# Fitting a nanobody to a Listeria DUF2947 protein

A surface that mixes aromatic rings with acidic side chains poses a chemical problem: a binder has to cover the greasy parts without burying charges that have no partner. The site considered here, formed by helices, strands and loops of a DUF2947 family protein from Listeria, is such a surface.

Target sequence: MENNVDRDNKYVNIEDFDLSWYFNVEGIKMSDEEMKYIKPLAKAYSSKMWEKYISHRHLHFEQLDSEDKLPPLARMDYNWLDDLDNGLYENFSNYLLRNINYHQQDTVLAFWLKDYAVETEWRFFIKHWSEFLFDQGVVLINVSSEQFLMFCSNGTLFKGVNSLN

Starting nanobody: EVQLVESGGGLVQAGGSLRLSCAASGFTVRSRVMGWYRQAPGKQRVVVASIFPRGGTTYPDSVKGRFTISRDNAKNTVYLQMNSLKPEDTAVYYCAKFHLLEEFGLHHWGQGTQVTVSS

In silico complex, binder last:
């Protein structure tokens, strides 16, 4: 079986993505239009982007330490797992809208692991955050600004410190 | 500490039904992806049902329509209803809280519960 990384392929079809069940579960359905904006990364490209921005040493964000590439992180005073546990999905969507200064159409990469990531737009991540976050933390990179969010598996949220502000 | 205790296995004739239970402690099943896995003799452990925080479910084709995963959030318990059982469903069944690293590595499942389907 050939690895599609050799031709600079960045993406795989959703049907070939091992974690596609995150988005295609019975009883939970993103619209067909929204699914066009969920672009799973090929494993080799995901690994390259992880190594570029996050870590060449580790596979998972909970393994990261001060020798990895992430910028300094500031803890935000919010726990998203509480909203998930109580079914209050709009609360965290609204929190993100109010507290994270990204543009709605900004391209973001959401990583669960070094070789498991999707590209999407910020607006779809914030609308559907509970499809991305269910006890499996995420490192999110805004590609345009190289800003970072870390959604930890215990529900804490960290924001990369922006040196310009 | 996370604990999962499976029960409800046994011997059943082909075409019969069983209901497995998984009592969870140390976390809330409501907010997690929970699953049932099985391991037949000489085979790898494979997922046979998953349930998501919002209640969505997934099943591989081999059991779709016959197996139903559900949960009772008040009892913090996950169930697997198995209908129209076939001899190839014979396996040890394990309940799991989903975690990506567990998917790709060795993990301690509890003792599991044996399901044996006689022809």
């Amino acid at each position: 079986m050939e690895n599609n990384v050799d031709r600079d392929n960045k993406y795989v079809n959703i049907e070939d993505f091992d974690l596609s069940w995150y988005f295609n579960v019975e009883g939970i359905k993103m619209s067909d239009e929204e699914m066009k904006y969920i672009k799973p990364l090929a494993k080799a490209y995901s690994s390259k982007m992880w190594e570029k921005y996050i870590s060449h040493r580790h596979l998972h964000f909970e393994q990261l330490d001060s020798e990895d590439k992430l910028p300094p992180l500031a803890r935000m005073d919010y726990n998203w797992l509480d909203d998930l546990d109580n079914g209050l999905y709009e609360n965290f969507s609204n929190y993100l809208l109010r507290n994270i200064n990204y543009h709605q159409q900004d391209t973001v990469l959401a990583f669960w692991l070094k070789d498991y990531a999707v590209e999407t737009e910020w607006r779809f991540f914030i609308k559907h955050w509970s499809e991305f976050l269910f006890d499996q933390g995420v490192v999110l990179i805004n590609v345009s600004s190289e800003q970072f969010l870390m959604f930890c598996s215990n529900g804490t949220l960290f924001k990369g410190v922006n040196s310009l502000n | 500490e996370v604990q999962l205790v499976e029960s409800g296995g046994g011997l059943v004739q082909a075409g019969g039904s069983l209901r497995l239970s998984c009592a969870a402690s140390g976390f809330t099943v409501r907010s997690r992806v929970m699953g049932w896995y099985r391991q037949a003799p000489g085979k790898q452990r494979v997922v046979v049902a998953s349930i998501f925080p919002r209640g969505g479910t997934t099943y591989p084709d081999s059991v779709k329509g016959r197996f139903t995963i559900s949960r009772d959030n008040a009892k913090n318990t996950v169930y697997l209803q198995m209908n129209s059982l076939k001899p190839e469903d014979t396996a040890v069944y394990y309940c799991a809280k989903f975690h990506l690293l567990e998917e790709f590595g060795l993990h301690h499942w509890g003792q599991g519960t044996q399901v044996t389907v006689s022809s």

All structures and outcomes here come from computer prediction, and none has been measured. Numbering runs sequentially along each chain, not by an antibody scheme. Residues belong to the nanobody unless marked as the target's, and CDR1, CDR2 and CDR3 are its binding loops. Each step is made on, and compared with, the best design so far.

## CDR3 and its neighboring loops

Q: The starting nanobody has no reliable placement on the target, so its contacts are unknown. What does H99→S + L101→F in CDR3 do?

A: Predicted affinity falls, and the edits are dropped. They remove one ring and add another, but the placement stays uncertain, so no contact explains the result.

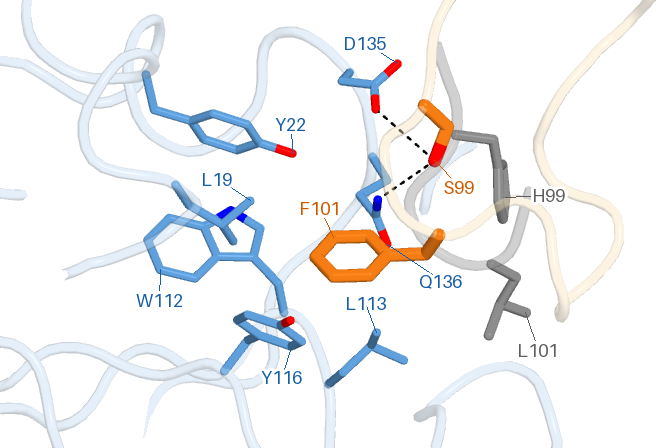
H99→S + L101→F near target W112, Y116 and D135, with old side chains gray, new ones orange and target residues blue. Each close-up shows one of several predicted models, with close polar atoms joined by dashes; the text counts only contacts that most of the models share.

Q: What about S31→L + R32→Y in CDR1, where the old contacts are likewise unknown?

A: The pair is expected to reduce affinity and is set aside. The loop becomes greasier and loses a positive charge, still without a dependable fit.

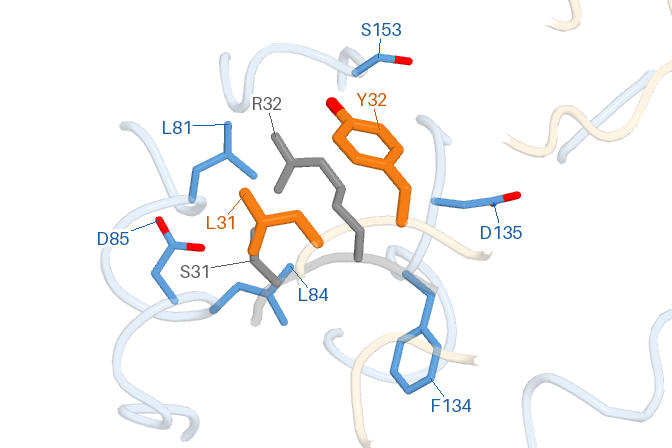
S31→L + R32→Y beside target L84, D85 and F134.

Q: How does L101→F + E103→P in CDR3 fare?

A: Predicted binding is reduced, so the start remains the best design so far. Proline removes a charge and restricts the backbone, but the complex is too uncertain to interpret.

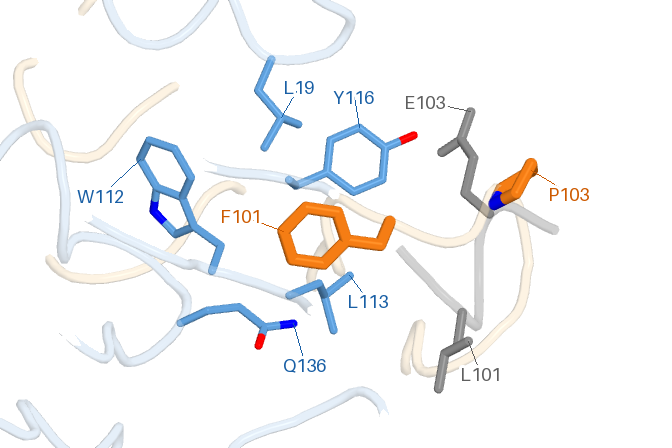
L101→F + E103→P with target L19, W112, L113 and Y116.

Q: What happens with P53→V + H99→S + E103→P, which takes a proline out of CDR2 and puts one into CDR3?

A: Predicted affinity falls, and none of the three is kept. No trustworthy contacts emerge to suggest why.

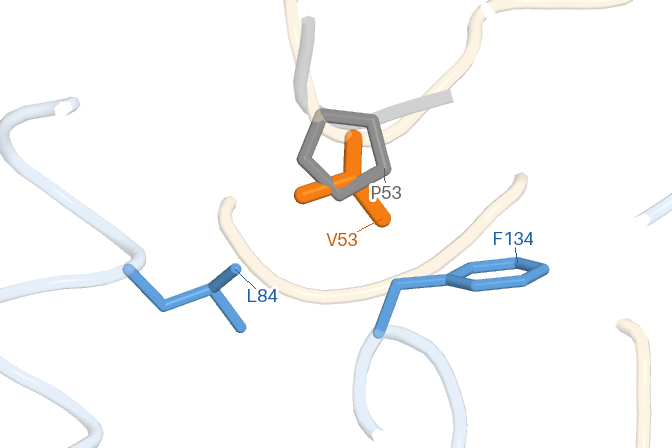
P53→V beside target L84 and F134.

Q: What does the more polar combination P53→E + G55→S + F104→Y do in CDR2 and CDR3?

A: It is expected to reduce affinity and is discarded. With an added acid and two hydroxyls, the nanobody still has no clear position on the target.

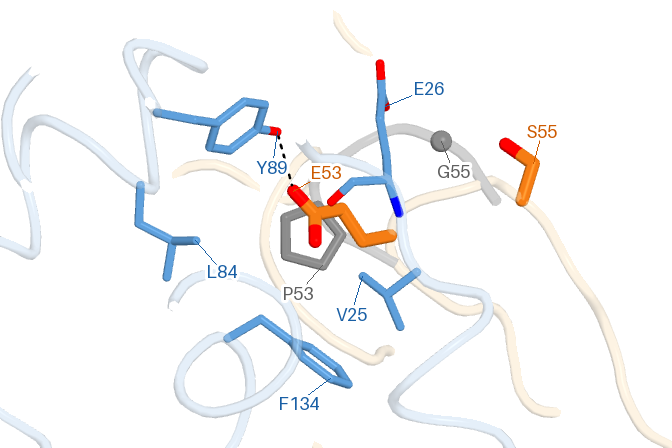
P53→E + G55→S near target V25, E26, Y89 and F134.

Q: What follows from T58→N + F98→R + L101→F, again at CDR2 and CDR3 positions with no known partners?

A: Predicted affinity rises, and all three edits carry forward. The nanobody now takes a defined position. N58 hydrogen-bonds to the backbone of target W21, R98 lies against that tryptophan, and F101 nestles among target L19, W112, L113 and Y116.

Phenylalanine plausibly suits this hydrophobic cluster, and arginine often pairs well with an aromatic face. No single edit can take the credit, and L101→F did not rescue either earlier variant that contained it.

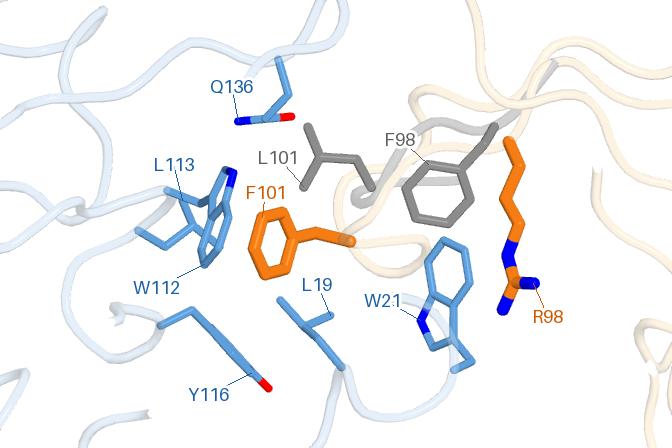
F98→R + L101→F with target L19, W21, W112 and Y116.

## The loops facing the target's aromatic residues

Q: R98 rests on target W21, H99 hydrogen-bonds to target Q136, and L100 sits among target W21, Y22, W112 and F134. What does R98→K + H99→S + L100→P do to this stretch of CDR3?

A: Predicted binding is reduced, and the edits are dropped. The placement becomes uncertain again. Proline may fill the aromatic cluster poorly or distort the loop, while lysine keeps arginine's charge but lacks its flat end group.

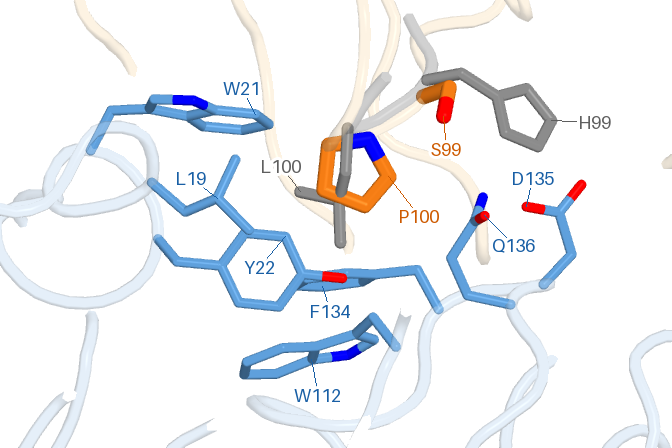
H99→S + L100→P among target W21, Y22, W112, F134 and Q136.

Q: P53 in CDR2 grazes target L84, Y89 and F134. In CDR3, E103 brushes target Y116 and F104 leans on target L113. How does P53→V + E103→P + F104→L fare?

A: It is expected to enhance affinity and becomes the best design so far. V53 presses against target Y89 and F134, and its backbone hydrogen-bonds to that tyrosine. P103 and L104 make no lasting contact. Elsewhere, F52 reaches target G27, and H99 and the L100 backbone hydrogen-bond to target D135, while R32 loses its salt bridges to target D85 and D135.

Valine has a backbone NH that proline lacks, which may help. Yet P53→V + E103→P lost alongside H99→S in the starting design, so context seems to matter.

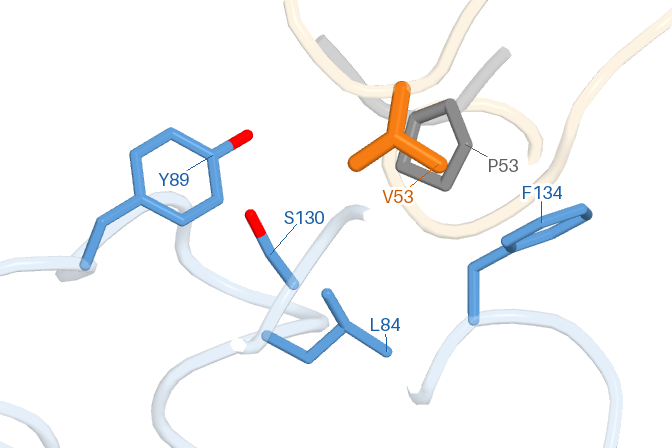
P53→V with target L84, Y89, S130 and F134.

Q: T28 in CDR1 only just reaches target D85, while R54 in CDR2 lies along target K29, Y89 and E131. What comes of T28→R + R54→T?

A: Predicted affinity falls sharply, and the pair is rejected. No reliable placement remains. Threonine may be too short to replace an arginine lying near a ring and an acid, though T28→R could also contribute.

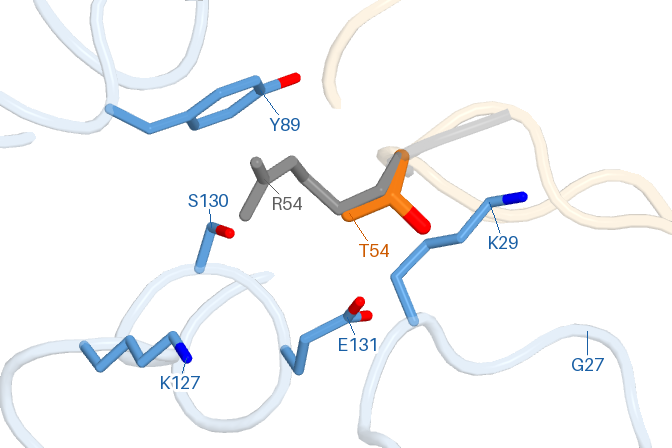
R54→T near target K29, Y89 and E131.

## Around target D135 and Y89

Q: In CDR3, H99 touches and hydrogen-bonds to target D135, while E102 has no consistent partner. What is the effect of shortening both, with H99→S + E102→D?

A: Predicted binding is improved, and both edits stay. S99 keeps the hydrogen bond, and D102 remains without a steady partner. R30 gains contact with target D85 and P103 with target W21, while N58 leaves target V25.

A smaller hydrogen-bond donor may let the loop settle differently. H99→S also appeared in three losing combinations, so serine is no guarantee of a gain.

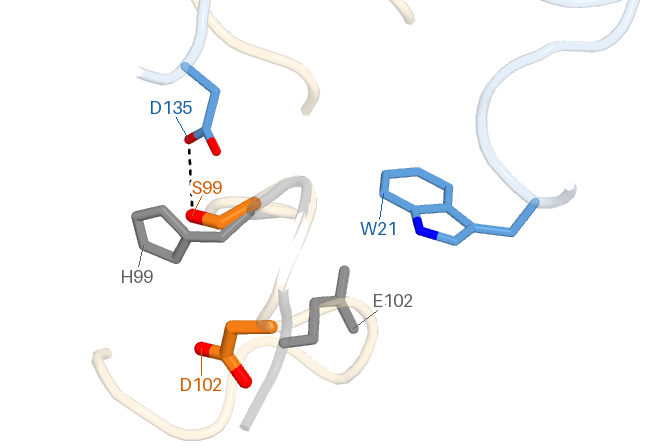
H99→S + E102→D beside target W21 and D135.

Q: R54 meets target K29, Y89 and E131. L100 fits among target L19, Y22, W112, F134 and D135, with backbone hydrogen bonds to target W21 and D135. What if both become rings, through R54→H + L100→F?

A: This is expected to reduce affinity greatly and is not kept. The complex loses its defined arrangement. Phenylalanine may be too bulky for the leucine's space, and histidine lacks arginine's reach and dependable charge.

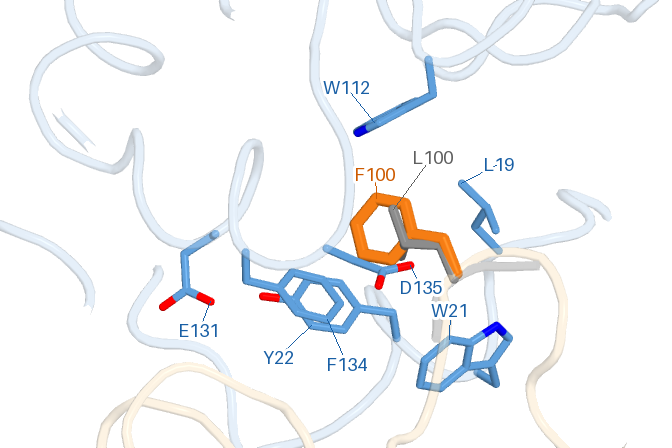
L100→F among target L19, Y22, W112 and F134.

Q: S31 in CDR1 touches target L84 and hydrogen-bonds to target D85. In CDR2, F52 covers target Y22, G27 and I28, and R54 still lies by target E131. What does S31→N + F52→I + R54→E do?

A: Predicted affinity falls steeply, and the edits are dropped. The new contacts cannot be trusted. Reversing the charge at position 54 could repel target E131, and isoleucine gives up a broad aromatic face, but these effects are not separated.

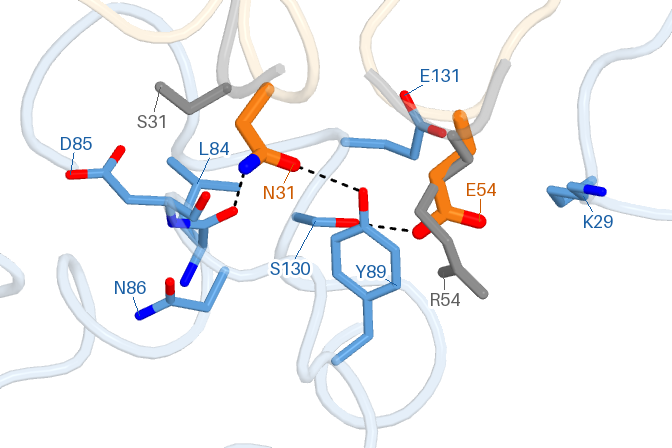
S31→N + R54→E with target K29, D85, Y89 and E131.

Q: F52 has those same partners, R98 rests on target W21, and S99 bonds to target D135. How does F52→L + R98→Q + S99→N turn out?

A: Predicted binding is much reduced, so the best design so far stands. The nanobody is no longer placed with confidence. Losing both the ring at position 52 and the cation beside target W21 is a possible cause.

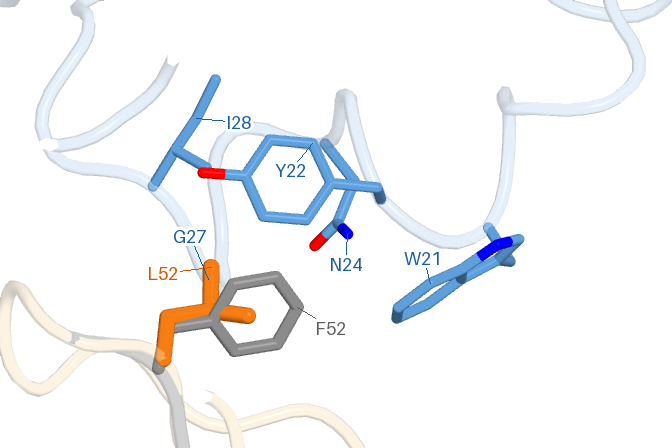
F52→L near target W21, Y22, G27 and I28.

## From the rim to the center

Q: T57 in CDR2 skims target E26 and G27, and H107 in CDR3 makes no persistent contact. What happens with T57→N + H107→N?

A: Predicted affinity rises, and both edits are retained. N57 only brushes target G27, and N107 has no regular partner, so their own contacts do not explain the gain. A shift in seating may contribute: F52 and D102 now touch target W21, and T28 replaces R30 in resting against target D85.

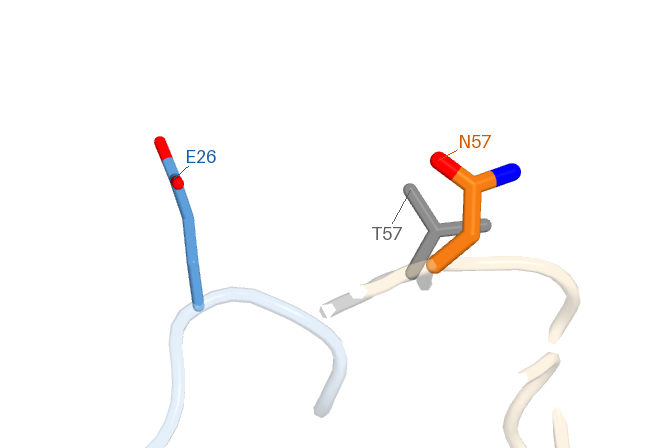
T57→N beside target E26.

Q: R32 in CDR1 lies against target L84 and forms a salt bridge with target D85, while P103 in CDR3 touches target W21. What does R32→Y + P103→V bring?

A: A large fall in predicted affinity follows, and the pair is discarded. Y32 contacts target F134, and V103 contacts target D18. R30 reaches target G87, and S31 trades its hydrogen bonds to target Y89 and the target L84 backbone for one to target D85. These new contacts probably fail to repay the lost salt bridge and proline packing.

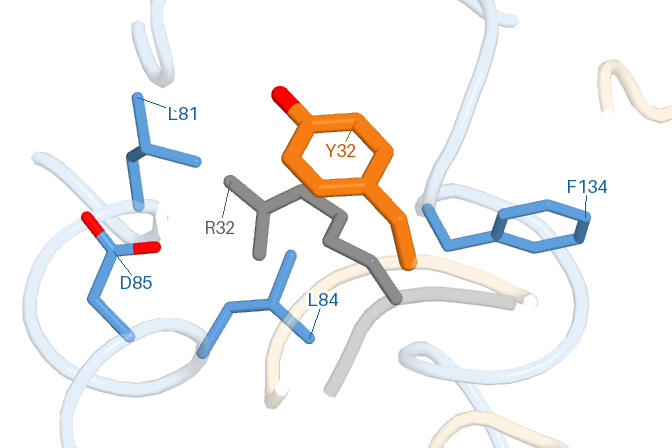
R32→Y with target L81, L84, D85 and F134.

Q: R32 pairs with target D85, L100 fills the aromatic cluster, and F101 meets target L19, W112, L113, Y116 and Q136. What results from R32→D + L100→I + F101→Y?

A: The combination is expected to reduce affinity severely and is dropped. No dependable placement survives. Aspartate could repel target D85, while isoleucine's different branching and tyrosine's hydroxyl may suit the hydrophobic center poorly.

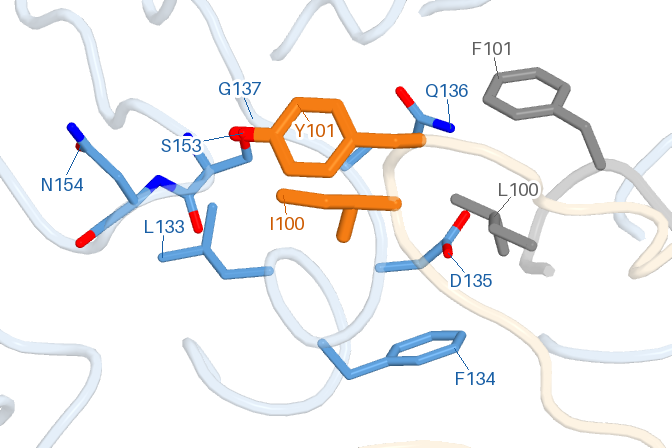
L100→I + F101→Y near target F134, D135 and Q136.

## The whole interface

The best design overall carries P53→V + T57→N + T58→N + F98→R + H99→S + L101→F + E102→D + E103→P + F104→L + H107→N. Its predicted binding is greatly improved over the start, and its interface is modelled with confidence.

Final nanobody: EVQLVESGGGLVQAGGSLRLSCAASGFTVRSRVMGWYRQAPGKQRVVVASIFVRGGNNYPDSVKGRFTISRDNAKNTVYLQMNSLKPEDTAVYYCAKRSLFDPLGLNHWGQGTQVTVSS

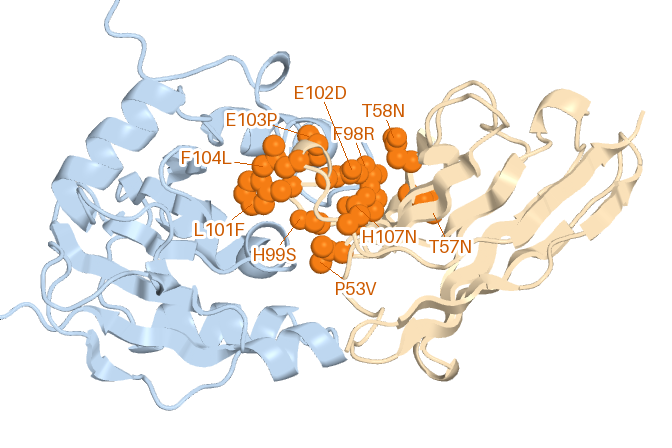
The final complex, with the target pale blue, the nanobody pale orange and side chains that differ from the start as orange spheres.

The predictions favor a hydrophobic center, with leucine at binder position 100 and phenylalanine at 101 covering the patch around target L19 and W112. V33, F52 and V53 extend that cover across target W21, Y22 and F134. Around it, they favor arginines at 32, 54 and 98, facing target D85, Y89 and W21 respectively, and small hydrogen-bonding residues at 31 and 99, facing target Y89 and D135.

They disfavor combinations that put acids at binder positions 32 or 54, replace those three arginines, remove the ring at 52 or reshape L100. Because every step changes several residues, these preferences are inferences from groups of edits.